Interviewer: A phenylalanine sits on a loop of our target, an N-acetyltransferase from Eubacteriales, offering a greasy ring to build against.

The target sequence is: MEIEFKRITDFPRGTLATLLKDGYSFEPKFERNWHDQWQEFDDFFYDNPHIADFSGFMTVLEGKPIGFVSWNPTNLAESTEIGHNCILTKYKGNGYGKRQMREAVQRIIAQGAQRIVVWTNQVCVPAQHTYESAGFQFVKKSEEPFSEYAGQRIHYKIIVRSNLRELNTARNRFTNNKRGDGVFID

The starting design, a 93-residue minibinder, is: RRRYLRRRFVRLIRRLRRRARREAEKVLDKIEELIEELDDGNERSDRILERIVDKLEEVLEVDDPEEILERLQDVAGNVYNSAKFNFEFYEER

Modelled complex:
């Protein structure tokens, strides 16, 4: 029952792609549409351990990696986007996904982010519950460009500082992120 | 990489029922848009383009007309997810 949050690089290359394949196995079209990107994402993090150490972590139960989370700190002072994250199918339904996401939010805030954003597919109901329980608030739905099996994308945000500025200079960056760009996946 | 693959698909998708043919044409148009965006001289883009060609050649070998649309949709989704991921955003850290 006790989980730990360890470095992604404490585990071998391929671990992230393996976790994603299992975590999204409830719908085979996820793997078909994402498997190349998942491999490239895994390779990128293991090729760049400083990024892996700063922008993600592994969730570990009794020495076994059971999940992970990542985030894109590109505009850390203004906005950070939650990236790929999952929990192994066997360990779903135990609250580990929620604990993992809350830890990620705490780290992102500690790194100085003023806003955290994420989106997920409409069919990923457990992910929606995870984000809501971690304090994310609904923003909008948008069209899924190449995946009718997923329905619509559901977008969430956390505002870390309530000083309004979700729309301030957002005309430059936040508006661009709201165009439904699929670069950052749950 | 030439437009002749699109011409080869015209014959294949004409075997589809009318509704499925219209959808396959839309999907091929989307794949063409992605190909145009990836024609930028970048080495990563070139690798993605090679995968597109390989995957499309596999679809041309599909015997069951009812599988053609799904396979094209899978190619489009796979390529979109690869093409739209921007690793450059991580490099600031």
């Amino acid at each position: 029952m006790e989980i730990e949050f360890k470095r992604i690089t404490d585990f071998p290359r391929g671990t992230l792609a393996t976790l994603l394949k299992d975590g999204y196995s409830f719908e085979p079209k996820f793997e078909r549409n994402w498997h190349d990107q998942w491999q490239e994402f895994d390779d990128f993090f293991y090729d760049n351990p400083h990024i892996a150490d700063f922008s993600g972590f592994m969730t570990v139960l009794e020495g076994k990696p059971i999940g992970f989370v990542s985030w894109n700190p590109t505009n850390l002072a203004e906005s950070t986007e939650i990236g790929h994250n999952c929990i192994l199918t066997k360990y779903k339904g135990n609250g580990y996904g929620k604990r993992q996401m809350r830890e990620a939010v705490q780290r992102i805030i500690a790194q100085g982010a003023q806003r955290i954003v994420v989106w997920t597919n409409q069919v990923c109901v457990p992910a929606q519950h995870t984000y809501e329980s971690a304090g994310f608030q609904f923003v909008k739905k948008s069209e899924e460009p190449f995946s009718e099996y997923a329905g619509q994308r559901i977008h969430y945000k956390i505002i870390v500082r309530s000083n309004l500025r979700e729309l301030n200079t957002a005309r430059n960056r936040f508006t661009n992120n709201k165009r439904g760009d699929g670069v950052f996946i749950d | 990489r030439r437009r002749y693959l699109r011409r080869r698909f015209v014959r294949l998708i004409r075997r589809l029922r009318r509704r499925a043919r219209r959808e396959a044409e839309k999907v091929l148009d989307k794949i063409e848009e992605l190909i145009e965006e990836l024609d930028d001289g970048n080495e990563r883009s070139d690798r993605i383009l090679e995968r597109i060609v390989d995957k499309l050649e596999e679809v041309l070998e599909v015997d069951d007309p009812e599988e053609i649309l799904e396979r094209l949709q899978d190619v489009a989704g796979n390529v979109y997810n690869s093409a739209k991921f921007n690793f450059e955003f991580y490099e600031e850290r």

How do they meet?

Designer: That ring is the target's F146. The binder's fourth helix runs past it and along a target helix bearing R32, D36, Q37, E40, F41 and F44. Every structure and binding effect we discuss is computed, not measured. Each round modifies the parent sequence, the best design so far.

Interviewer: Round one is Y80F, in the fourth helix, where the tyrosine rests on the target's P145 and F146. Does predicted binding drop?

Designer: Yes, it drops. Phenylalanine keeps both contacts and adds the target's R153, so the contacts don't explain why the hydroxyl seems to matter.

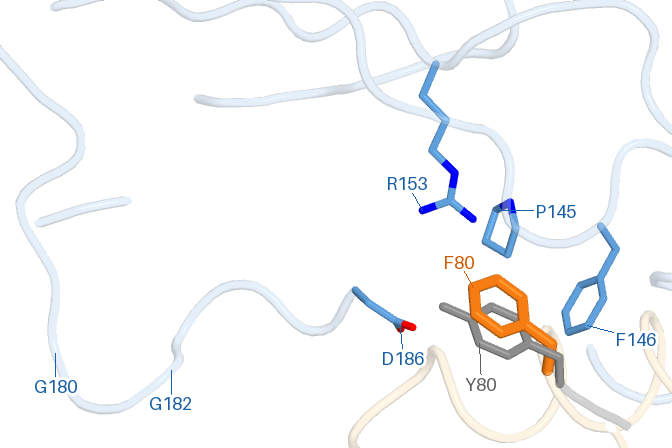
Y80F near the target's P145, F146 and R153, with the old side chain gray, the new one orange and target residues blue. In every panel, a dashed line is a polar contact in that particular model; the text counts only contacts that most of the models share.

Interviewer: Round two combines Y80P, N81G and K84L. Beside Y80, N81 hydrogen-bonds to the backbone of the target's N33 and touches W34 and Q37; K84 has no steady partner. Does recognition improve?

Designer: No, predicted recognition worsens sharply, and no reliable binding position emerges. Proline and glycine remove contacting side chains and probably destabilize the helix.

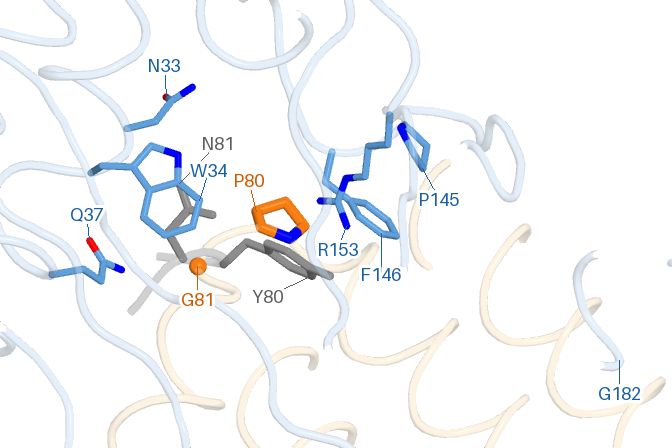
Y80P and N81G near the target's N33, W34, P145 and F146.

Interviewer: Next come K84V, F85K and N86T. Only F85 has steady partners, the target's Q37 and F41. Is this a weaker binder?

Designer: Yes, much weaker in the prediction, with no convincing placement. Lysine may suit that aromatic patch poorly, though valine and threonine, being beta-branched, could also strain the helix.

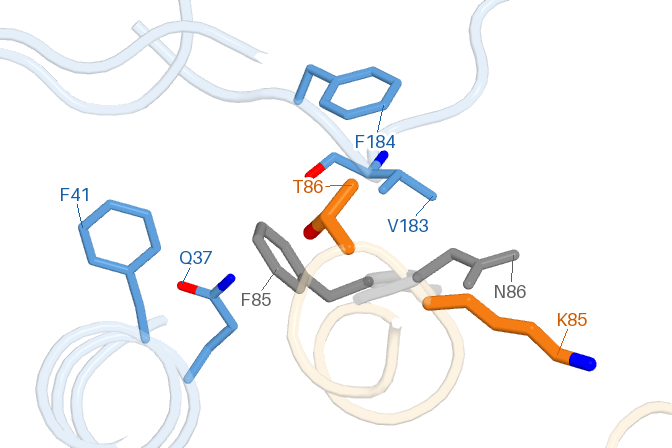
N86T and F85K, laid onto the parent's pose, near the target's Q37 and F41.

Interviewer: Judge E70T, A76V and Y80W. E70 grazes the target's R32, while A76 and Y80 lie against F146. Does binding drop?

Designer: Yes, predicted binding drops steeply, and the docking becomes uncertain. Two larger side chains may crowd F146, but neither is tested alone.

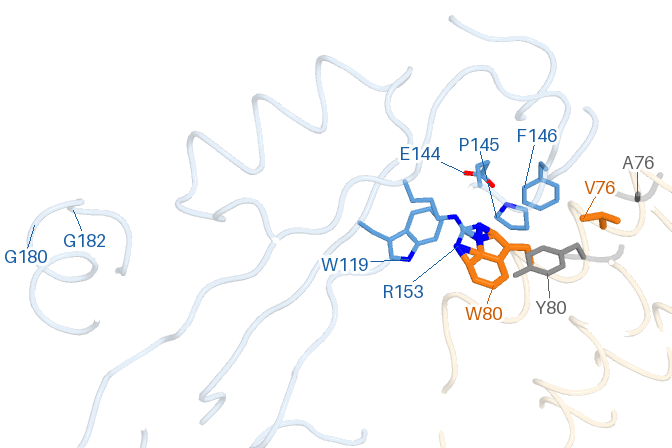
Y80W and A76V near the target's P145 and F146.

Interviewer: Round five brings E43P, G77V and F89W. E43, in a binder loop, has no steady partner. G77 skims the target's N33 and F146; F89 touches T74 and F184, with a backbone hydrogen bond to T74. Does recognition improve?

Designer: Yes, predicted recognition improves, and all three enter the parent sequence. V77 nestles against the target's N33, F146 and Y149, W89 meets N72, and the binder's Q73 reaches Y149. Valine plausibly fills space that glycine leaves empty, though the credit can't be divided.

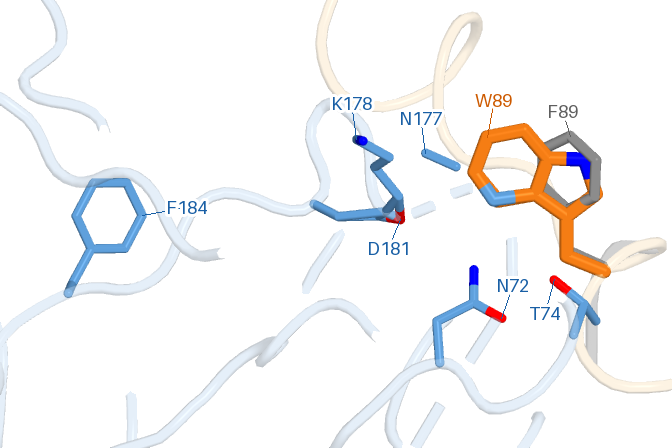
F89W near the target's N72, T74 and F184.

Interviewer: Might N81K, replacing the asparagine bonded to the target's N33 backbone, make a weaker binder?

Designer: Yes, a far weaker one, as modelled. Lysine keeps the target's W34 and forms a salt bridge with E144, but loses the hydrogen bond and approaches the positive R153. The binder's E70 and D74 also lose contacts with R32. A short, neutral amide apparently fits better.

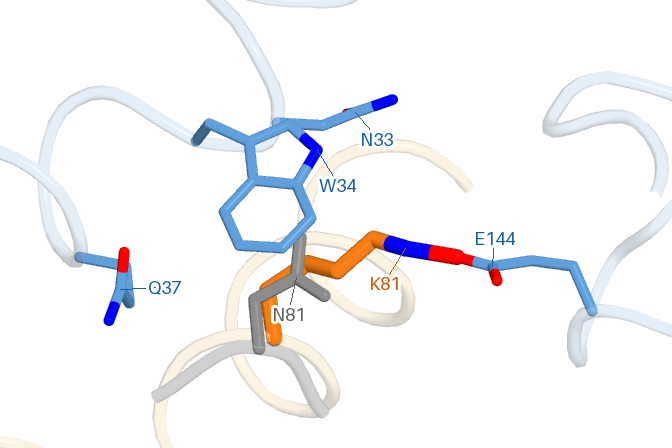
N81K near the target's N33, W34, Q37 and E144.

Interviewer: Judge F87E, where the ring leans on the target's F44. Does binding drop?

Designer: Yes, the computed binding drops. Glutamate finds no lasting partner and the binder shifts, bringing its Y90 to the target's E40 backbone and its R93 to F44. Those gains seemingly don't repay the lost aromatic contact.

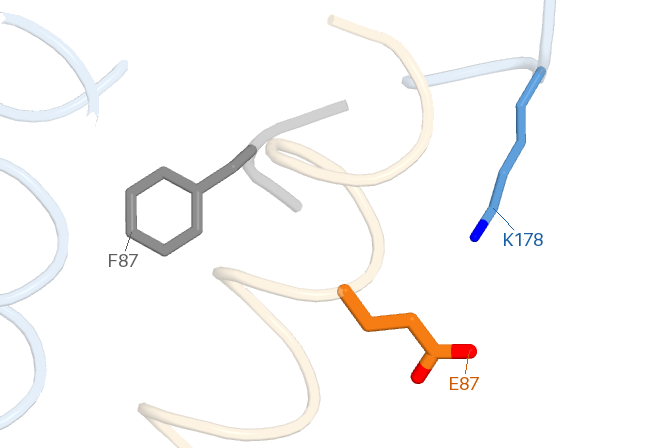
F87E near the target's K178, with the old binder laid onto the new pose.

Interviewer: Round eight pairs F87E with Q73F and E91G. Q73 touches the target's Y149; E91, in the tail, has no regular contact. Does recognition improve?

Designer: No, predicted recognition is about the same, so the parent sequence stays. The binder shifts, and F73 spreads over the target's F146, E148 and Y149, perhaps offsetting the cost of F87E.

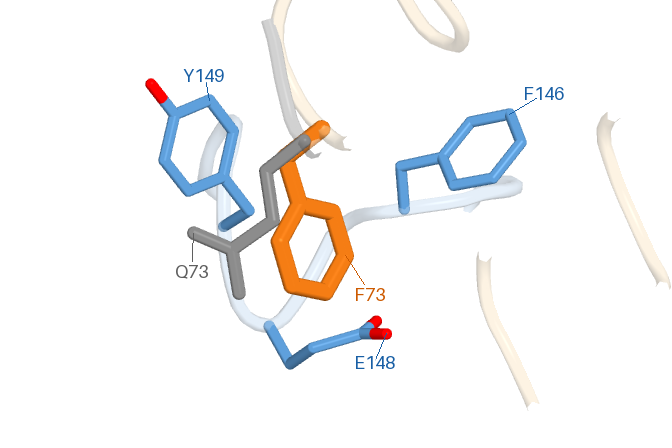
Q73F near the target's F146, E148 and Y149.

Interviewer: Now N78D, K84R and F85L. N78 hydrogen-bonds to the target's D36 and R32 backbone, K84 remains unpartnered, and F85 covers Q37 and F41. A weaker binder?

Designer: Yes, predicted to be much weaker, without a dependable pose. Aspartate could repel D36, and leucine may cover less than the ring does.

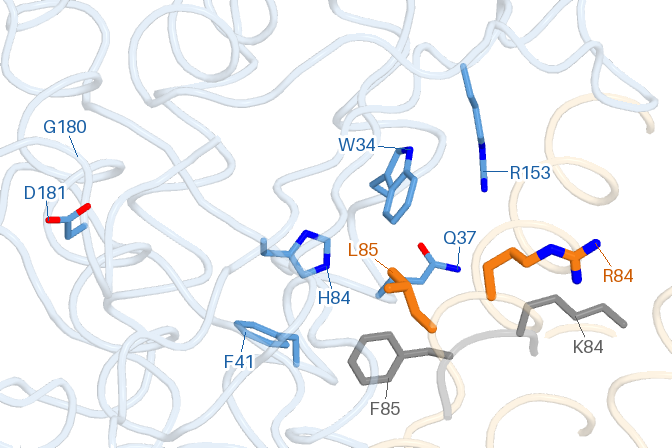
F85L and K84R near the target's Q37, F41 and R153.

Interviewer: Judge N78S, at that same hydrogen-bonding asparagine. Does binding drop?

Designer: No, predicted binding climbs, and S78 joins the parent sequence. Serine only brushes the target's R32, N33 and D36, so the contacts don't account for the gain. A smaller side chain may let the helix settle more comfortably.

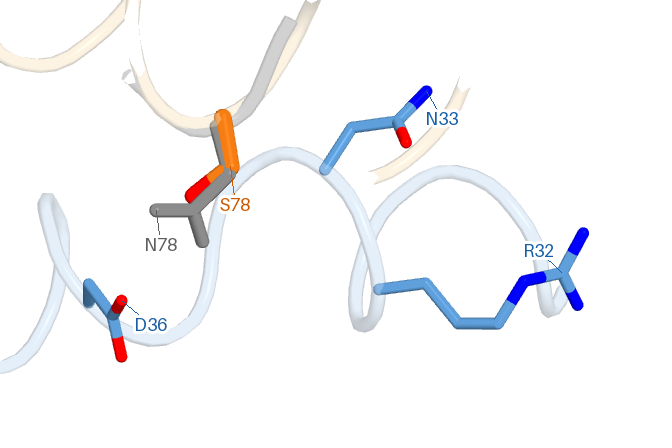
N78S near the target's R32, N33 and D36.

Interviewer: Do A76Q, S78F and F85Y improve recognition? A76 touches the target's F146, S78 lies lightly by D36, and F85 meets Q37 and F41.

Designer: No, modelled recognition worsens greatly, with no trustworthy arrangement. All three add bulk at the interface, so crowding is a reasonable guess.

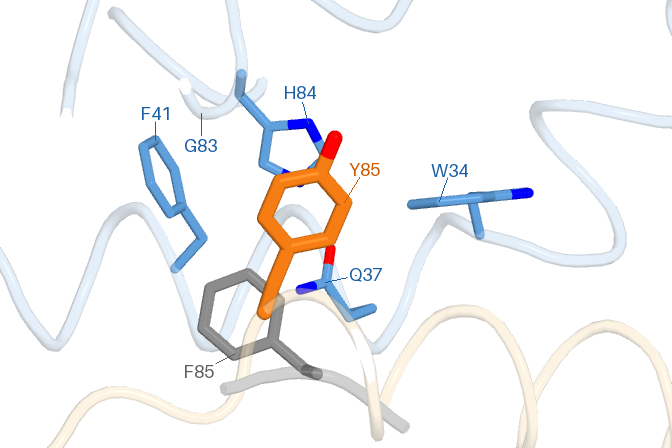
F85Y near the target's W34, Q37 and F41.

Interviewer: Round twelve is S45G, in the third helix, with no steady target contact. Does it weaken binding?

Designer: Yes, it is predicted to. Glycine gains no contact either, so the interface offers no explanation; it may loosen the binder's own helix.

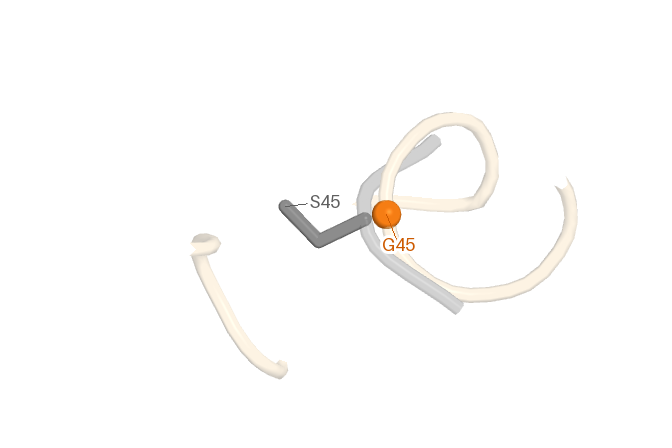
S45G, with no target residue close enough to draw.

Interviewer: Judge Q73K, S78N and W89F. Q73 touches the target's Y149, S78 skirts D36, and W89 rests on N72 and T74. Does binding drop?

Designer: Yes, heavily, by prediction. N78 regains its hydrogen bonds, but K73 leaves Y149 and F89 hardly reaches its neighbors. The binder's E70 and D74 lose Y149 too, and E70 loses its bridge to R32. Those losses probably add up.

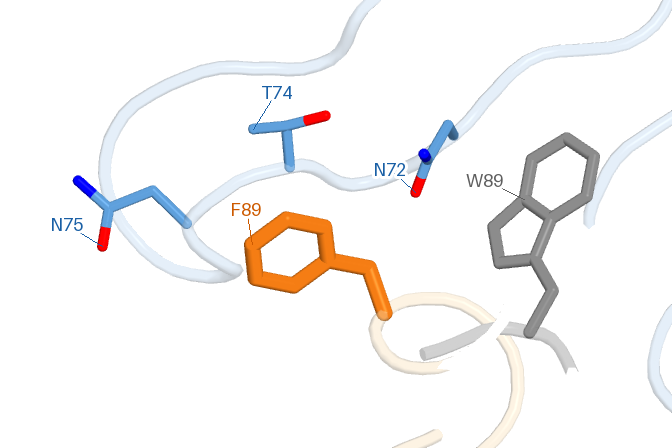
W89F near the target's N72, T74 and N75, with the old binder laid onto the new pose.

Interviewer: Does S82T improve recognition? The serine just grazes the target's D36 and Q37.

Designer: No, predicted recognition worsens. Threonine also grazes E40, while the binder's L34 loses its packing with F146, R51 with D36, and E70 with Y149. The binder's K84 nears the like-charged R153. The extra methyl may disturb this parent's fit.

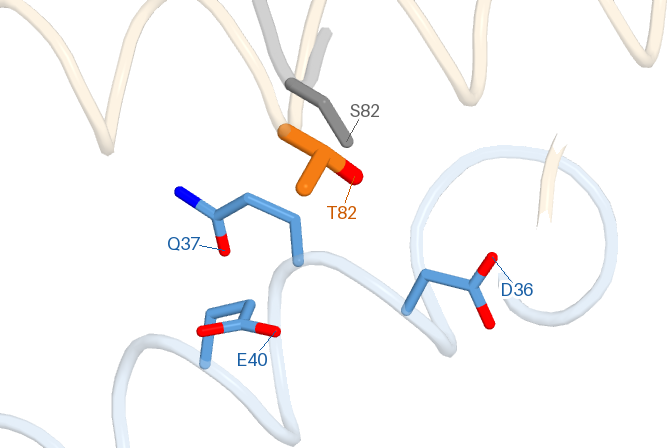
S82T near the target's D36, Q37 and E40.

Interviewer: Next are K30R, K55Y and E92A. K30, in the second helix, lies on the target's F146; K55, in the third, pairs with D36; the tail's E92 touches T74. A weaker binder?

Designer: Yes, expected to be far weaker, with no clear docking. Tyrosine cannot keep the salt bridge to D36, which is one possible cause among three mutations.

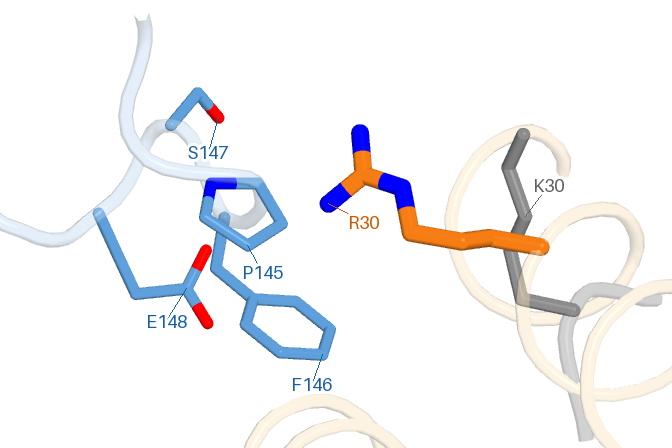
K30R near the target's P145, F146 and E148.

Interviewer: Judge N42L, V75A and S82T. Neither N42, in a loop, nor V75, in the fourth helix, holds the target; S82 brushes D36 and Q37. Does binding drop?

Designer: No, predicted binding climbs, and this becomes the parent sequence. The mutated residues still make little or no contact, but the binder shifts. Its R44 gains a salt bridge to the target's D43, and its R47 to E40 and D43, while its E70 and D74 leave Y149. Since S82T alone does harm, its companions presumably change the setting.

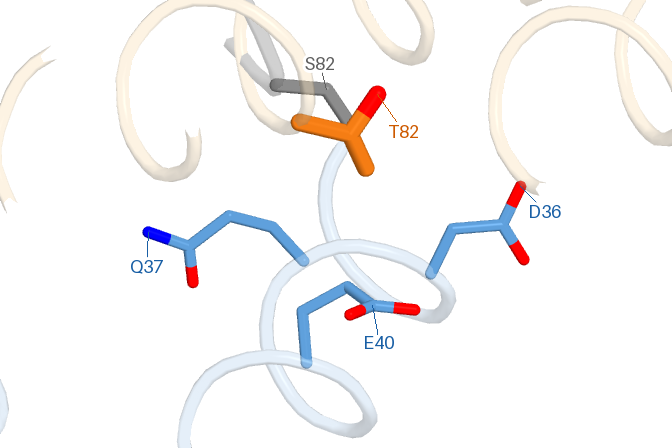
S82T near the target's D36, Q37 and E40.

Interviewer: Does V77Q improve recognition? The valine sits among the target's N33, F146 and Y149.

Designer: No, computed recognition worsens badly. Glutamine hydrogen-bonds to the backbone of the target's F146 and S147 but leaves Y149. The binder moves, and its R44 loses both salt bridges. A long polar side chain seems to displace what a compact one seats well.

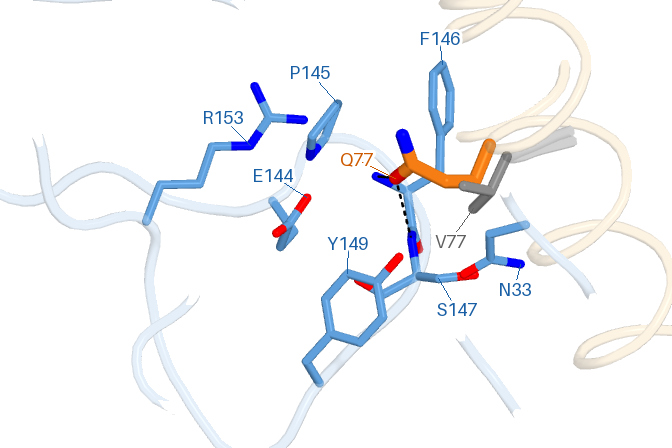
V77Q near the target's N33, F146, S147 and Y149.

Interviewer: Round eighteen is K30R, R51Q and S78M. K30 touches the target's F146, R51 lies on D36 and pairs with E40, and S78 now hydrogen-bonds to D36. A weaker binder?

Designer: Yes, far weaker in the prediction, and no pose is credible. Losing charge and adding bulk beside those acids could both hurt, and K30R is never tested alone.

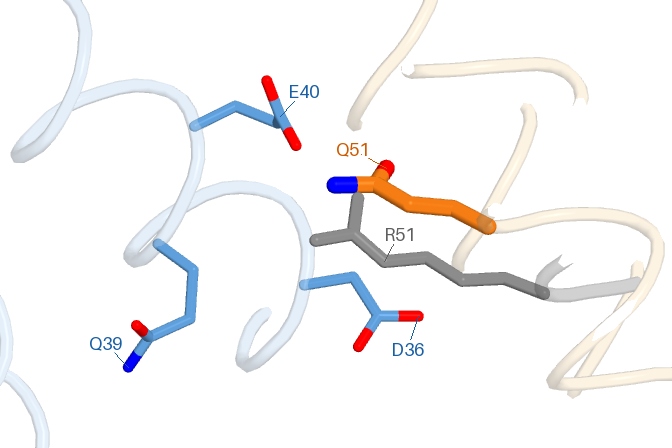
R51Q, laid onto the parent's pose, near the target's D36, Q39 and E40.

Interviewer: Which design is best overall?

Designer: Round sixteen's, carrying N42L, E43P, V75A, G77V, N78S, S82T and F89W. It is predicted to bind far better than the start, with a confidently modelled interface.

Its sequence is: RRRYLRRRFVRLIRRLRRRARREAEKVLDKIEELIEELDDGLPRSDRILERIVDKLEEVLEVDDPEEILERLQDAAVSVYNTAKFNFEWYEER

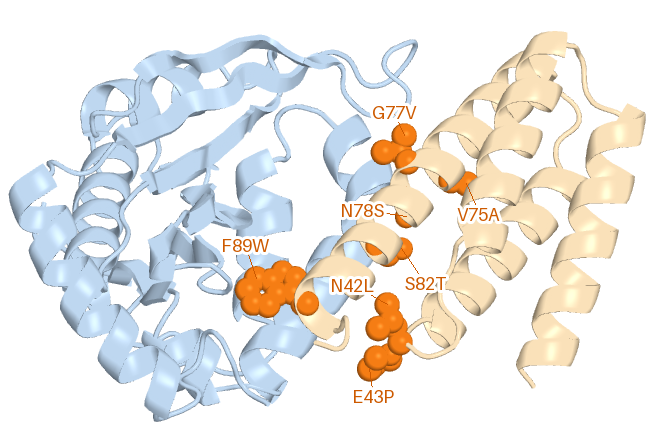
The whole final complex, with the target pale blue, the binder pale orange and side chains that differ from the start as orange spheres.

Interviewer: What does this target want from a binder?

Designer: The predictions favor enclosing the target's F146 with the binder's K30, L34, small A76, compact V77 and Y80, hydroxyl included. They favor a neutral amide at binder position 81 for the target's N33 backbone, and a small serine at 78 beside D36. The binder's aromatic F85, W89 and Y90 cover the patch around the target's F41, F44 and F45.

Complementary charges complete the interface: the binder's R44, R47, R51 and K55 face the target's D36, E40 and D43, while its E70 and D74 face R32, with D74 also reaching K29.

The predictions disfavor lysine at binder position 81, glutamine at 77, glycine at 45 and, on its own, glutamate at 87. Bulk at 76 or 78 and replacements for F85 also look risky, though that evidence comes only from combined mutations. Extra hydrogen bonds appear worth little if they cost the overall fit.